Client: My target is an HD domain-containing protein from Dysgonomonas, possibly just one domain of it: MIWQLTKDKSWASIERQFSWVAEMKYVEQHKIHHAEGNVAIHTQMVLEEILKLSSFQNLDEQDKEILWAAALMHDIEKRSSSVI

My starting binder is a nanobody: QVQLQESGGGLVQAGGSLRLSCAASGNVSSILLMGWYRQAPGKEREFVAGISRRFTFYADSVKGRFTISRDNAKNTVYLQMNSLKPEDTAVYYCAAVGNDYTLNYWGQGTQVTVSS

The predicted pose of the binder on its target:
Amino acid sequence: MIWQLTKDKSWASIERQFSWVAEMKYVEQHKIHHAEGNVAIHTQMVLEEILKLSSFQNLDEQDKEILWAAALMHDIEKRSSSVI
Amino acid sequence: QVQLQESGGGLVQAGGSLRLSCAASGNVSSILLMGWYRQAPGKEREFVAGISRRFTFYADSVKGRFTISRDNAKNTVYLQMNSLKPEDTAVYYCAAVGNDYTLNYWGQGTQVTVSS
Repeated sequence: MIWQLTKDKSWASIERQFSWVAEMKYVEQHKIHHAEGNVAIHTQMVLEEILKLSSFQNLDEQDKEILWAAALMHDIEKRSSSVI
Repeated sequence: QVQLQESGGGLVQAGGSLRLSCAASGNVSSILLMGWYRQAPGKEREFVAGISRRFTFYADSVKGRFTISRDNAKNTVYLQMNSLKPEDTAVYYCAAVGNDYTLNYWGQGTQVTVSS
């Protein structure tokens, strides 16, 4: 029996499911960092990169779910302590 | 490197409570998420509960009975286990996700035994 944050992991779906995901597009990254512009875009890029890693693809399904959730939360969790 | 050390396991009667602790040391700033897995004899290891900076997560089997929390000053995560049942009997492992997005840090485990 596997814990998972959600079954449907499409960005449109998780924006509807979680208000804290929907709010990511209103959180600006610092302008001098890169062209991405907001936390939602950056988070999607990080998730896409992680899913391609062989080290990720070789994990048990439970561990994949845990790491996916950790990656989803990482940048929004930085917002509360590193708003610049 | 991160080291994890569990404590607080033991023998308890059904309906009782225990509190597990997991102290992290080493490069603790690299930890994104800490949590608990458990493994009963003859069963696969299963996720129990996890905690990030903002969020907590629970397996359905423990929701409402277990509470995960953290003390950032001590780099310690706690699992408060209430209303314990014989099926909660297992070795409980602390685990951590690093900022390289790997689940590579594990404690040695602490035994929890719930007698009826």

Where does it sit?

Consultant: Mainly along the target's helical stretch from Q62 to E77, with W3, W20, V46 and I50 nearby. All structures and binding changes here are computed, not measured. Nanobody numbering is sequential rather than Kabat, and each trial mutates the incumbent, the best design so far.

Client: The binder's L33 touches target A70, and its F55 rests on W20, M73 and E77. What is predicted for L33Y/F55L?

Consultant: Decline, and a large one. No reliable pose emerges. Tyrosine may crowd the helix, or leucine may cover too little of the patch.

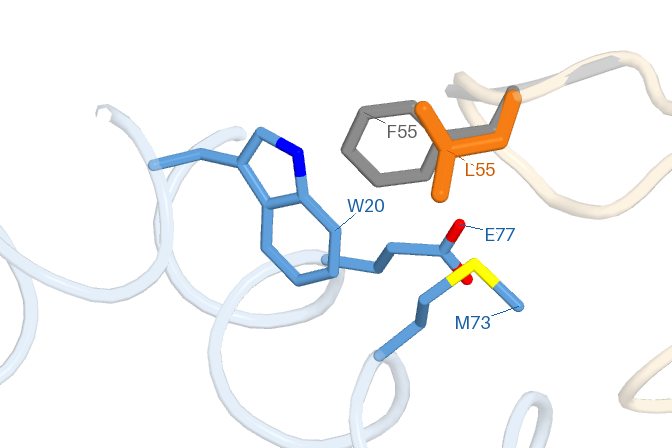
F55L laid onto the earlier pose by target W20, M73 and E77, with the old side chain gray, the new orange and the target blue. These views use one predicted model apiece and draw its polar contacts as dashes; the text follows the consensus of the predictions, so the two can differ.

Client: L32 touches target H74, while G98 has no lasting contact. Does L32I/G98S bind more tightly or more loosely?

Consultant: Neither; predicted binding is about equal. I32 keeps H74 and adds A70, while S98 stays unengaged. Both changes seem tolerated, but the incumbent stays.

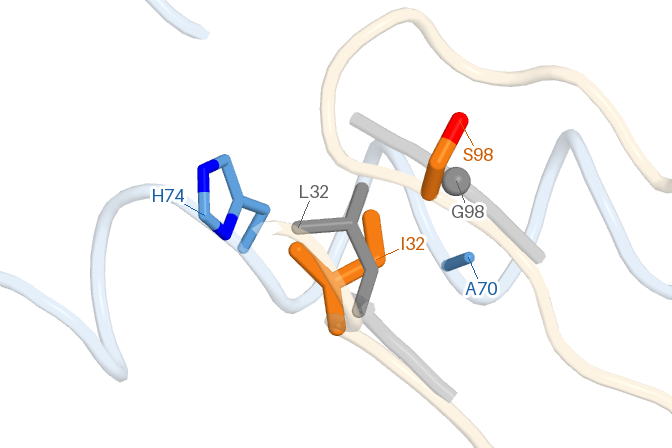
L32I/G98S with target A70 and H74.

Client: L33 meets target A70, and Y101 lies against V46, I50, A71 and H74. Does L33Q/Y101W make a stronger partner?

Consultant: No, a weaker one is predicted. Q33 reaches A70 and M73, but W101 loses V46 and I50. The binder's Y37–D63 hydrogen bond and V97–L67 contact also go. Tryptophan may be too bulky to seat properly.

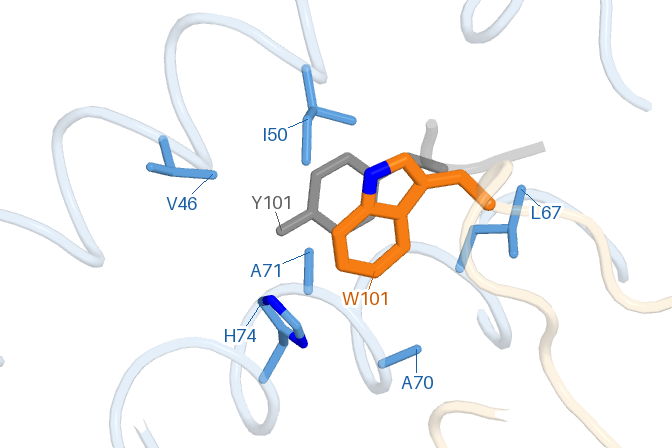
Y101W with target V46, I50, A71 and H74.

Client: What does L33N/F55L do to affinity, replacing the same contacts with target A70 and with W20, M73 and E77?

Consultant: It sharply lowers predicted affinity, leaving no dependable pose. Two failures now share F55L, suggesting the ring matters, though position 33 changes in both.

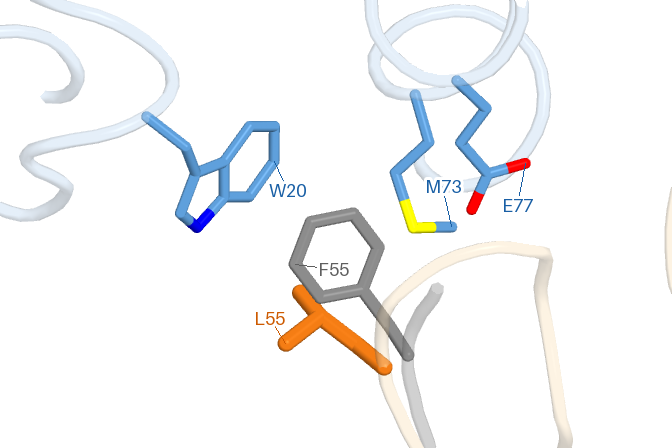
F55L overlaid on the earlier pose near target W20, M73 and E77.

Client: R53 leans on target E77, and Y101 on V46, I50, A71 and H74. Should R53S/Y101F be avoided?

Consultant: No, it boosts predicted binding and becomes the incumbent. S53 hydrogen-bonds to E77 through backbone and side chain, and F101 keeps the tyrosine's partners. The binder's R45 gains a salt bridge to D63 and its R54 reaches I76, though F55 leaves E77. The added polar bonds may explain the gain.

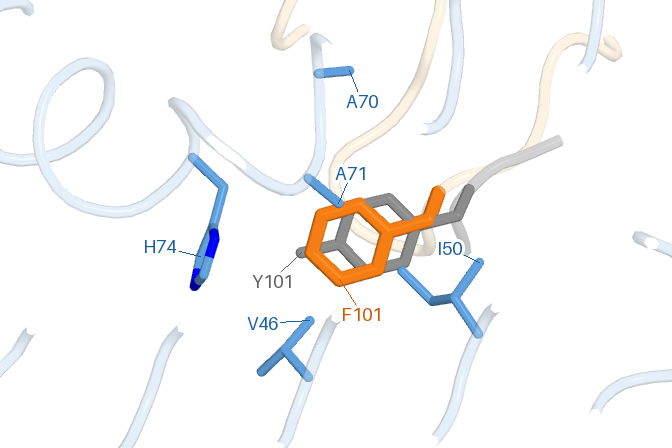
Y101F with target V46, I50, A71 and H74.

Client: S53N/F101H alters those bonds to target E77 and the ring against V46, I50, A71 and H74. Your prediction?

Consultant: Decline. It is steep, with no trustworthy pose. Histidine may be too polar for that largely hydrophobic pocket, or asparagine may fit E77 poorly.

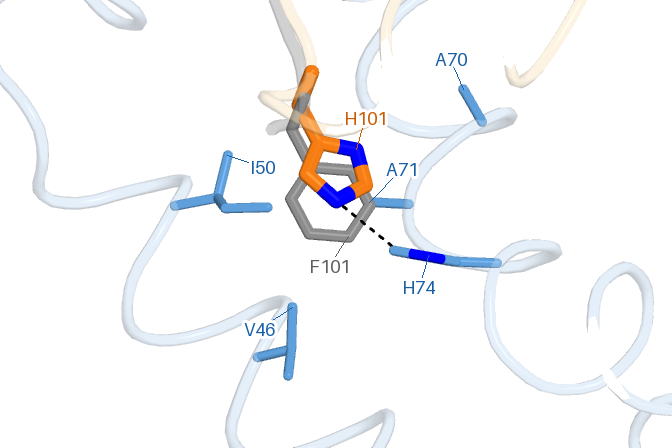
F101H with target V46, I50, A71 and H74.

Client: L33 now only grazes target I66, and S52 hydrogen-bonds to E77. Is L33Q/S52D tighter or looser?

Consultant: Far looser, by prediction, and its placement is uncertain. Q33 allowed a pose earlier, so I suspect D52, which puts a negative charge beside the glutamate.

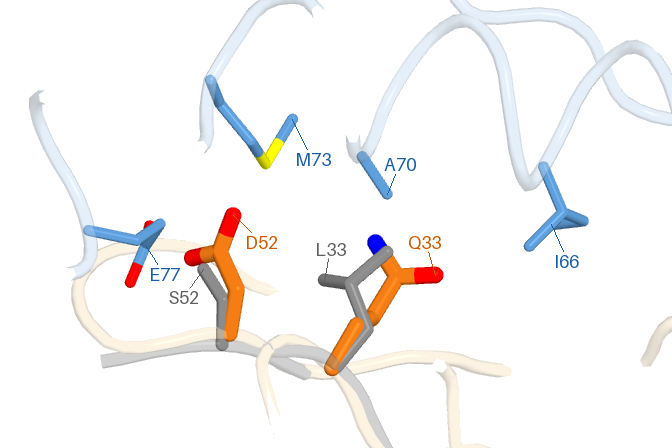
L33Q/S52D laid onto the earlier pose near target I66, A70, M73 and E77.

Client: F55 covers target W20 and M73, and Y58 brushes W3. Does F55Y/Y58W give the target a stronger partner?

Consultant: No, a much weaker one is expected, without a credible pose. The added hydroxyl may be awkward to bury, although the bulkier W58 could be responsible.

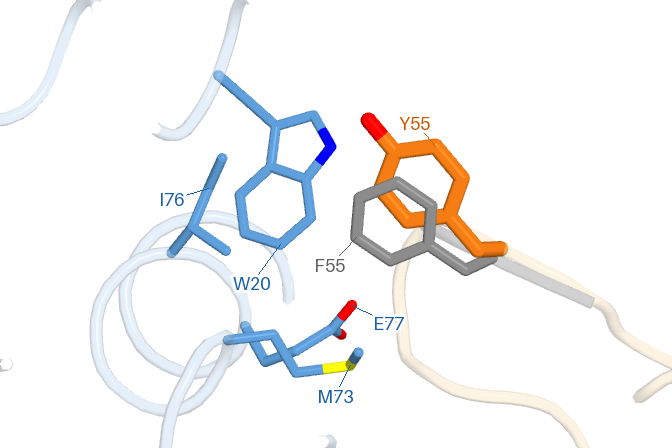
F55Y overlaid on the earlier pose by target W20 and M73.

Client: S53 bonds to target E77, and V97 touches L67. What does S53Y/V97K do to affinity?

Consultant: Predicted affinity plunges, and no pose is convincing. Lysine brings charge to a hydrophobic contact, while tyrosine replaces a compact hydrogen-bonding group. Either could hurt.

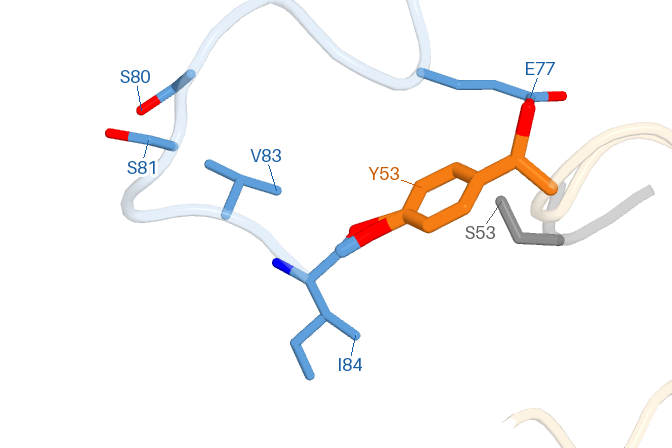
S53Y with target E77, S80 and S81.

Client: Should I avoid S53R/N104I? S53 holds target E77, while N104 has no regular partner.

Consultant: No, predicted binding improves, making this the incumbent. The restored R53 keeps a backbone bond to E77 and touches S81. I104 settles against D63 and L67, as the binder's L103 leaves D63. New nonpolar packing on L67 plausibly helps.

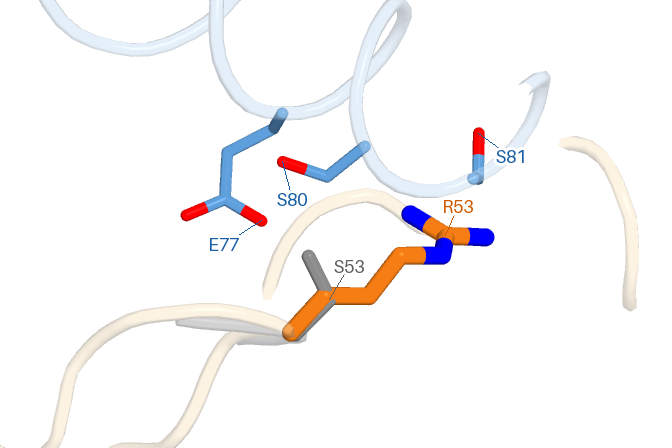
S53R with target E77, S80 and S81.

Client: S52 hydrogen-bonds to target E77, and I104 contacts D63 and L67. A verdict on the S52M/I104L prediction?

Consultant: Decline, by a wide margin. M52 touches A70, M73 and H74 but cannot supply serine's bond, and L104 loses L67. The binder's R54 also comes off I76 and E77, so methionine may be displacing the loop.

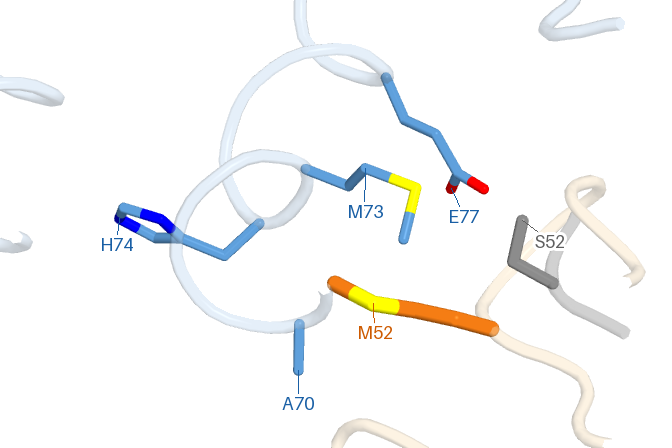
S52M with target A70, M73, H74 and E77.

Client: F55 sits on target W20 and M73, and A59 skims W3. Does F55Y/A59H bind more tightly or more loosely?

Consultant: Much more loosely in the prediction, with no reliable pose. F55Y has now failed with two different companions, which points toward its hydroxyl without isolating it.

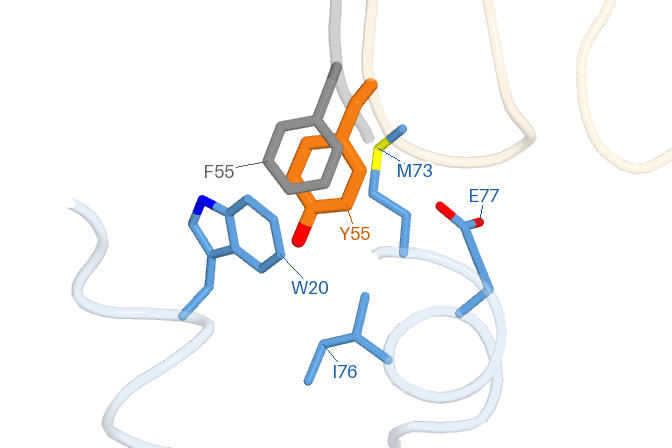
F55Y with target W20, M73, I76 and E77.

Client: R53 and R54 both make backbone bonds to target E77. R53 also touches S81, and R54 touches I76 and S80. Is R53F/R54K a stronger partner?

Consultant: No, it is predicted to be far weaker. F53 lies on I76, E77 and S80, but K54 disengages and the binder's S52 loses E77. Keeping a positive charge at 54 seems insufficient to preserve this network.

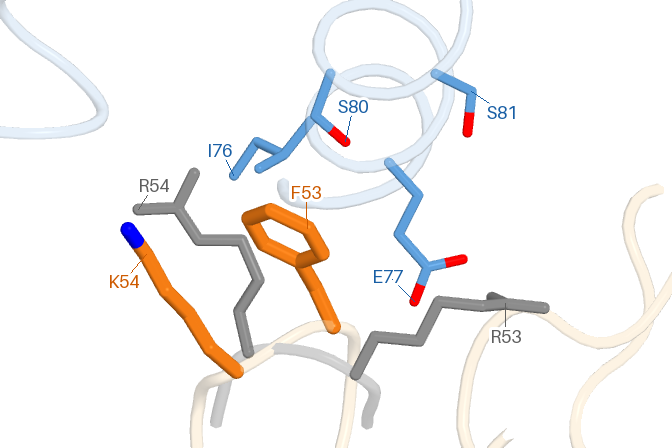
R53F/R54K with target I76, E77, S80 and S81.

Client: N99 has no stable contact, and F101 meets target V46, I50, A71 and H74. How does N99H/F101Y affect affinity?

Consultant: It raises predicted affinity and becomes the incumbent. H99 packs against E77 and K78, while the restored Y101 trades I50 for A70. Histidine probably extends the interface, though the two mutations are not separated.

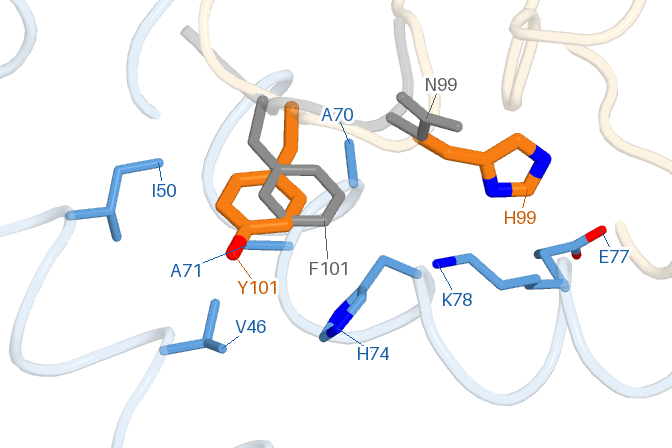
N99H/F101Y with target V46, A70, A71, H74, E77 and K78.

Client: T102 hardly reaches target L67, and I104 rests on D63 and L67. Should T102M/I104M be avoided?

Consultant: Yes, predicted binding drops heavily. M102 reaches target I50, L53, S55 and F56, and M104 keeps both partners, though H99 loses E77. The contacts do not readily explain so large a fall.

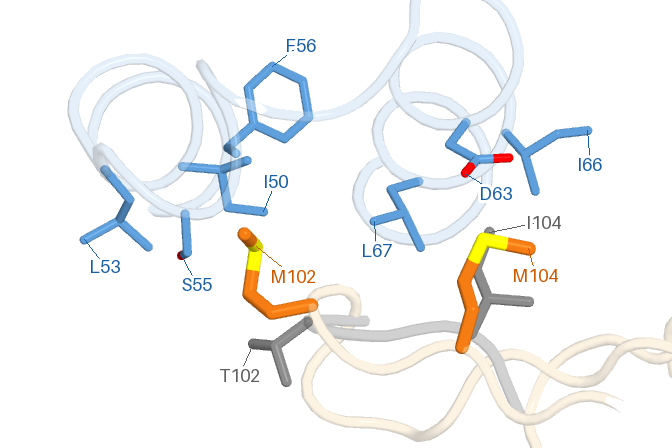
T102M/I104M with target I50, L53, S55, F56, D63 and L67.

Client: F57 covers target W3, L5 and M73, while L103 just brushes L67. Describe the predicted effect of F57I/L103V.

Consultant: Decline. It is severe, and the pose is unresolved. Isoleucine probably cannot span that patch as a flat ring does, though V103 may contribute.

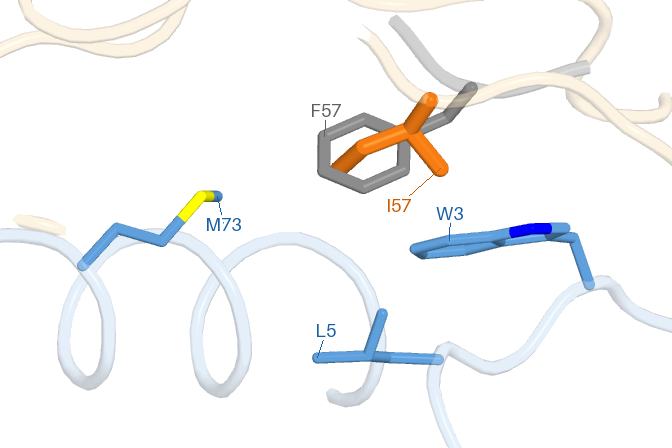
F57I with target W3, L5 and M73.

Client: F57L/I104K changes that same ring and the contact with target D63 and L67. Tighter or looser?

Consultant: Far looser, as modelled, with no dependable placement. Position 57 again loses its ring. Lysine might pair with D63, but would also put charge beside L67.

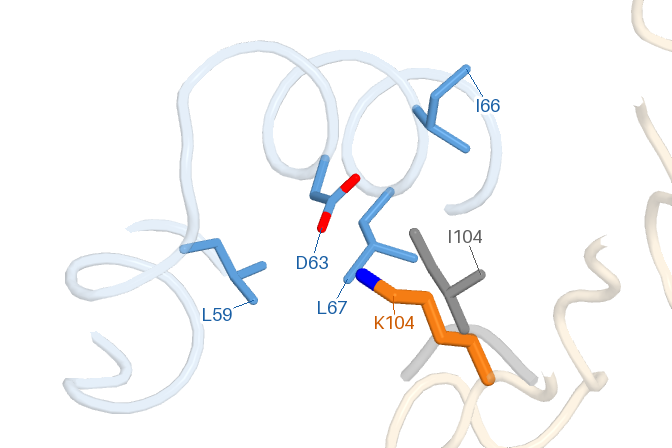
I104K laid onto the earlier pose near target D63 and L67.

Client: R53 and R54 hydrogen-bond to target E77, and R54 also bonds to I76's backbone. Does R53S/R54G make a stronger partner?

Consultant: No, a far weaker one is predicted. S53 scarcely meets the target, G54 detaches, and the binder's S52 and L32 lose E77. Serine at 53 worked earlier, so losing R54 is the likelier cause, perhaps with glycine loosening the loop.

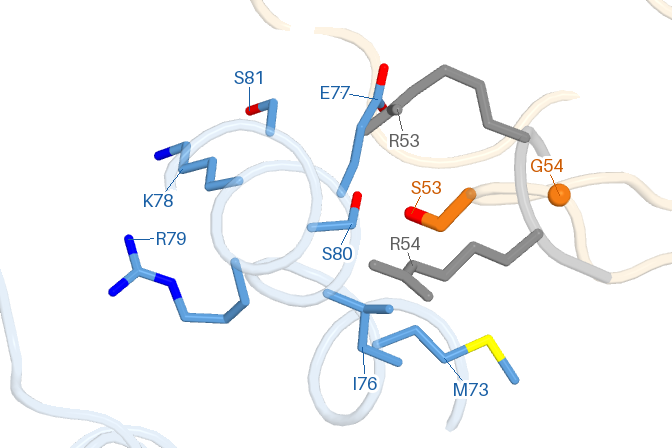
R53S/R54G with target M73, I76 and E77.

Client: S52 bonds to target E77, and T102 lightly touches L67. What does S52P/T102D do to affinity?

Consultant: It greatly lowers predicted affinity, and no credible pose remains. Proline removes the hydroxyl and constrains the backbone, while aspartate places charge near a leucine.

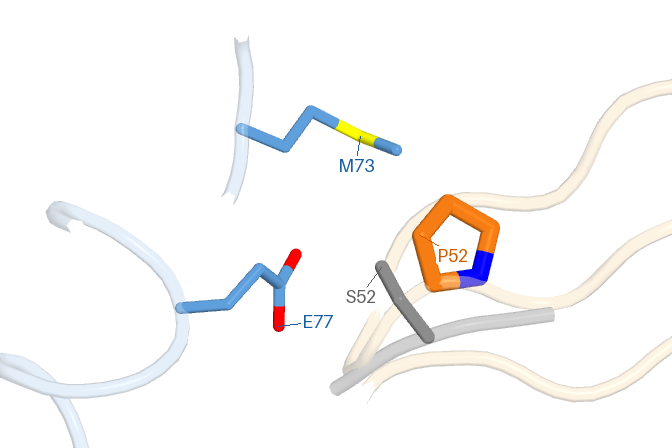
S52P overlaid on the earlier pose by target M73 and E77.

Client: Which design comes out best?

Consultant: The incumbent from the N99H/F101Y trial: QVQLQESGGGLVQAGGSLRLSCAASGNVSSILLMGWYRQAPGKEREFVAGISRRFTFYADSVKGRFTISRDNAKNTVYLQMNSLKPEDTAVYYCAAVGHDYTLIYWGQGTQVTVSS

Its interface is confidently modelled, and its predicted binding is far better than the start's. Positions 53 and 101 have reverted, so the net change is just N99H/N104I, both in CDR3.

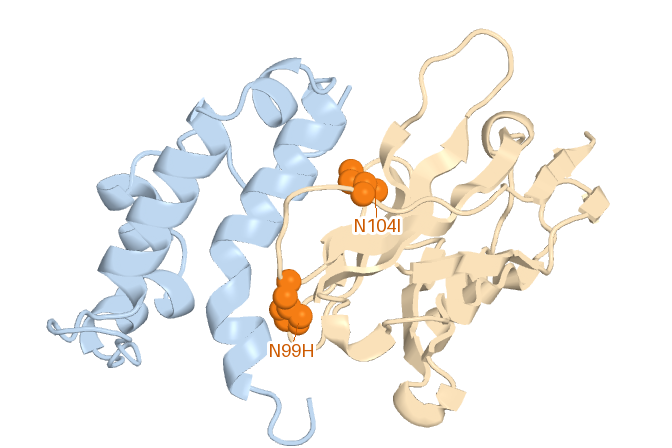
The final complex, with the target pale blue, the binder pale orange and side chains differing from the start as orange spheres.

Client: So what does this target want?

Consultant: The predictions favor a hydrogen-bond network around target E77, from a small hydroxyl at binder 52, serine or arginine at 53, and arginine at 54. They favor phenylalanines at binder 55 and 57 over the target's W20, M73, W3 and L5, and tyrosine or phenylalanine at 101 against V46, A71 and H74.

Binder V97 and I104 suit target L67, and H99 adds contact with E77 and K78. In the framework, Y37 bonds to target D63 and F47 covers W3, Q62 and I66, though neither is varied.

They disfavor replacing S52 or R54, removing the rings at 55 or 57, adding a hydroxyl at 55, using tryptophan or histidine at 101, and placing charge near target L67. Every trial pairs two mutations, so these individual preferences remain inferences.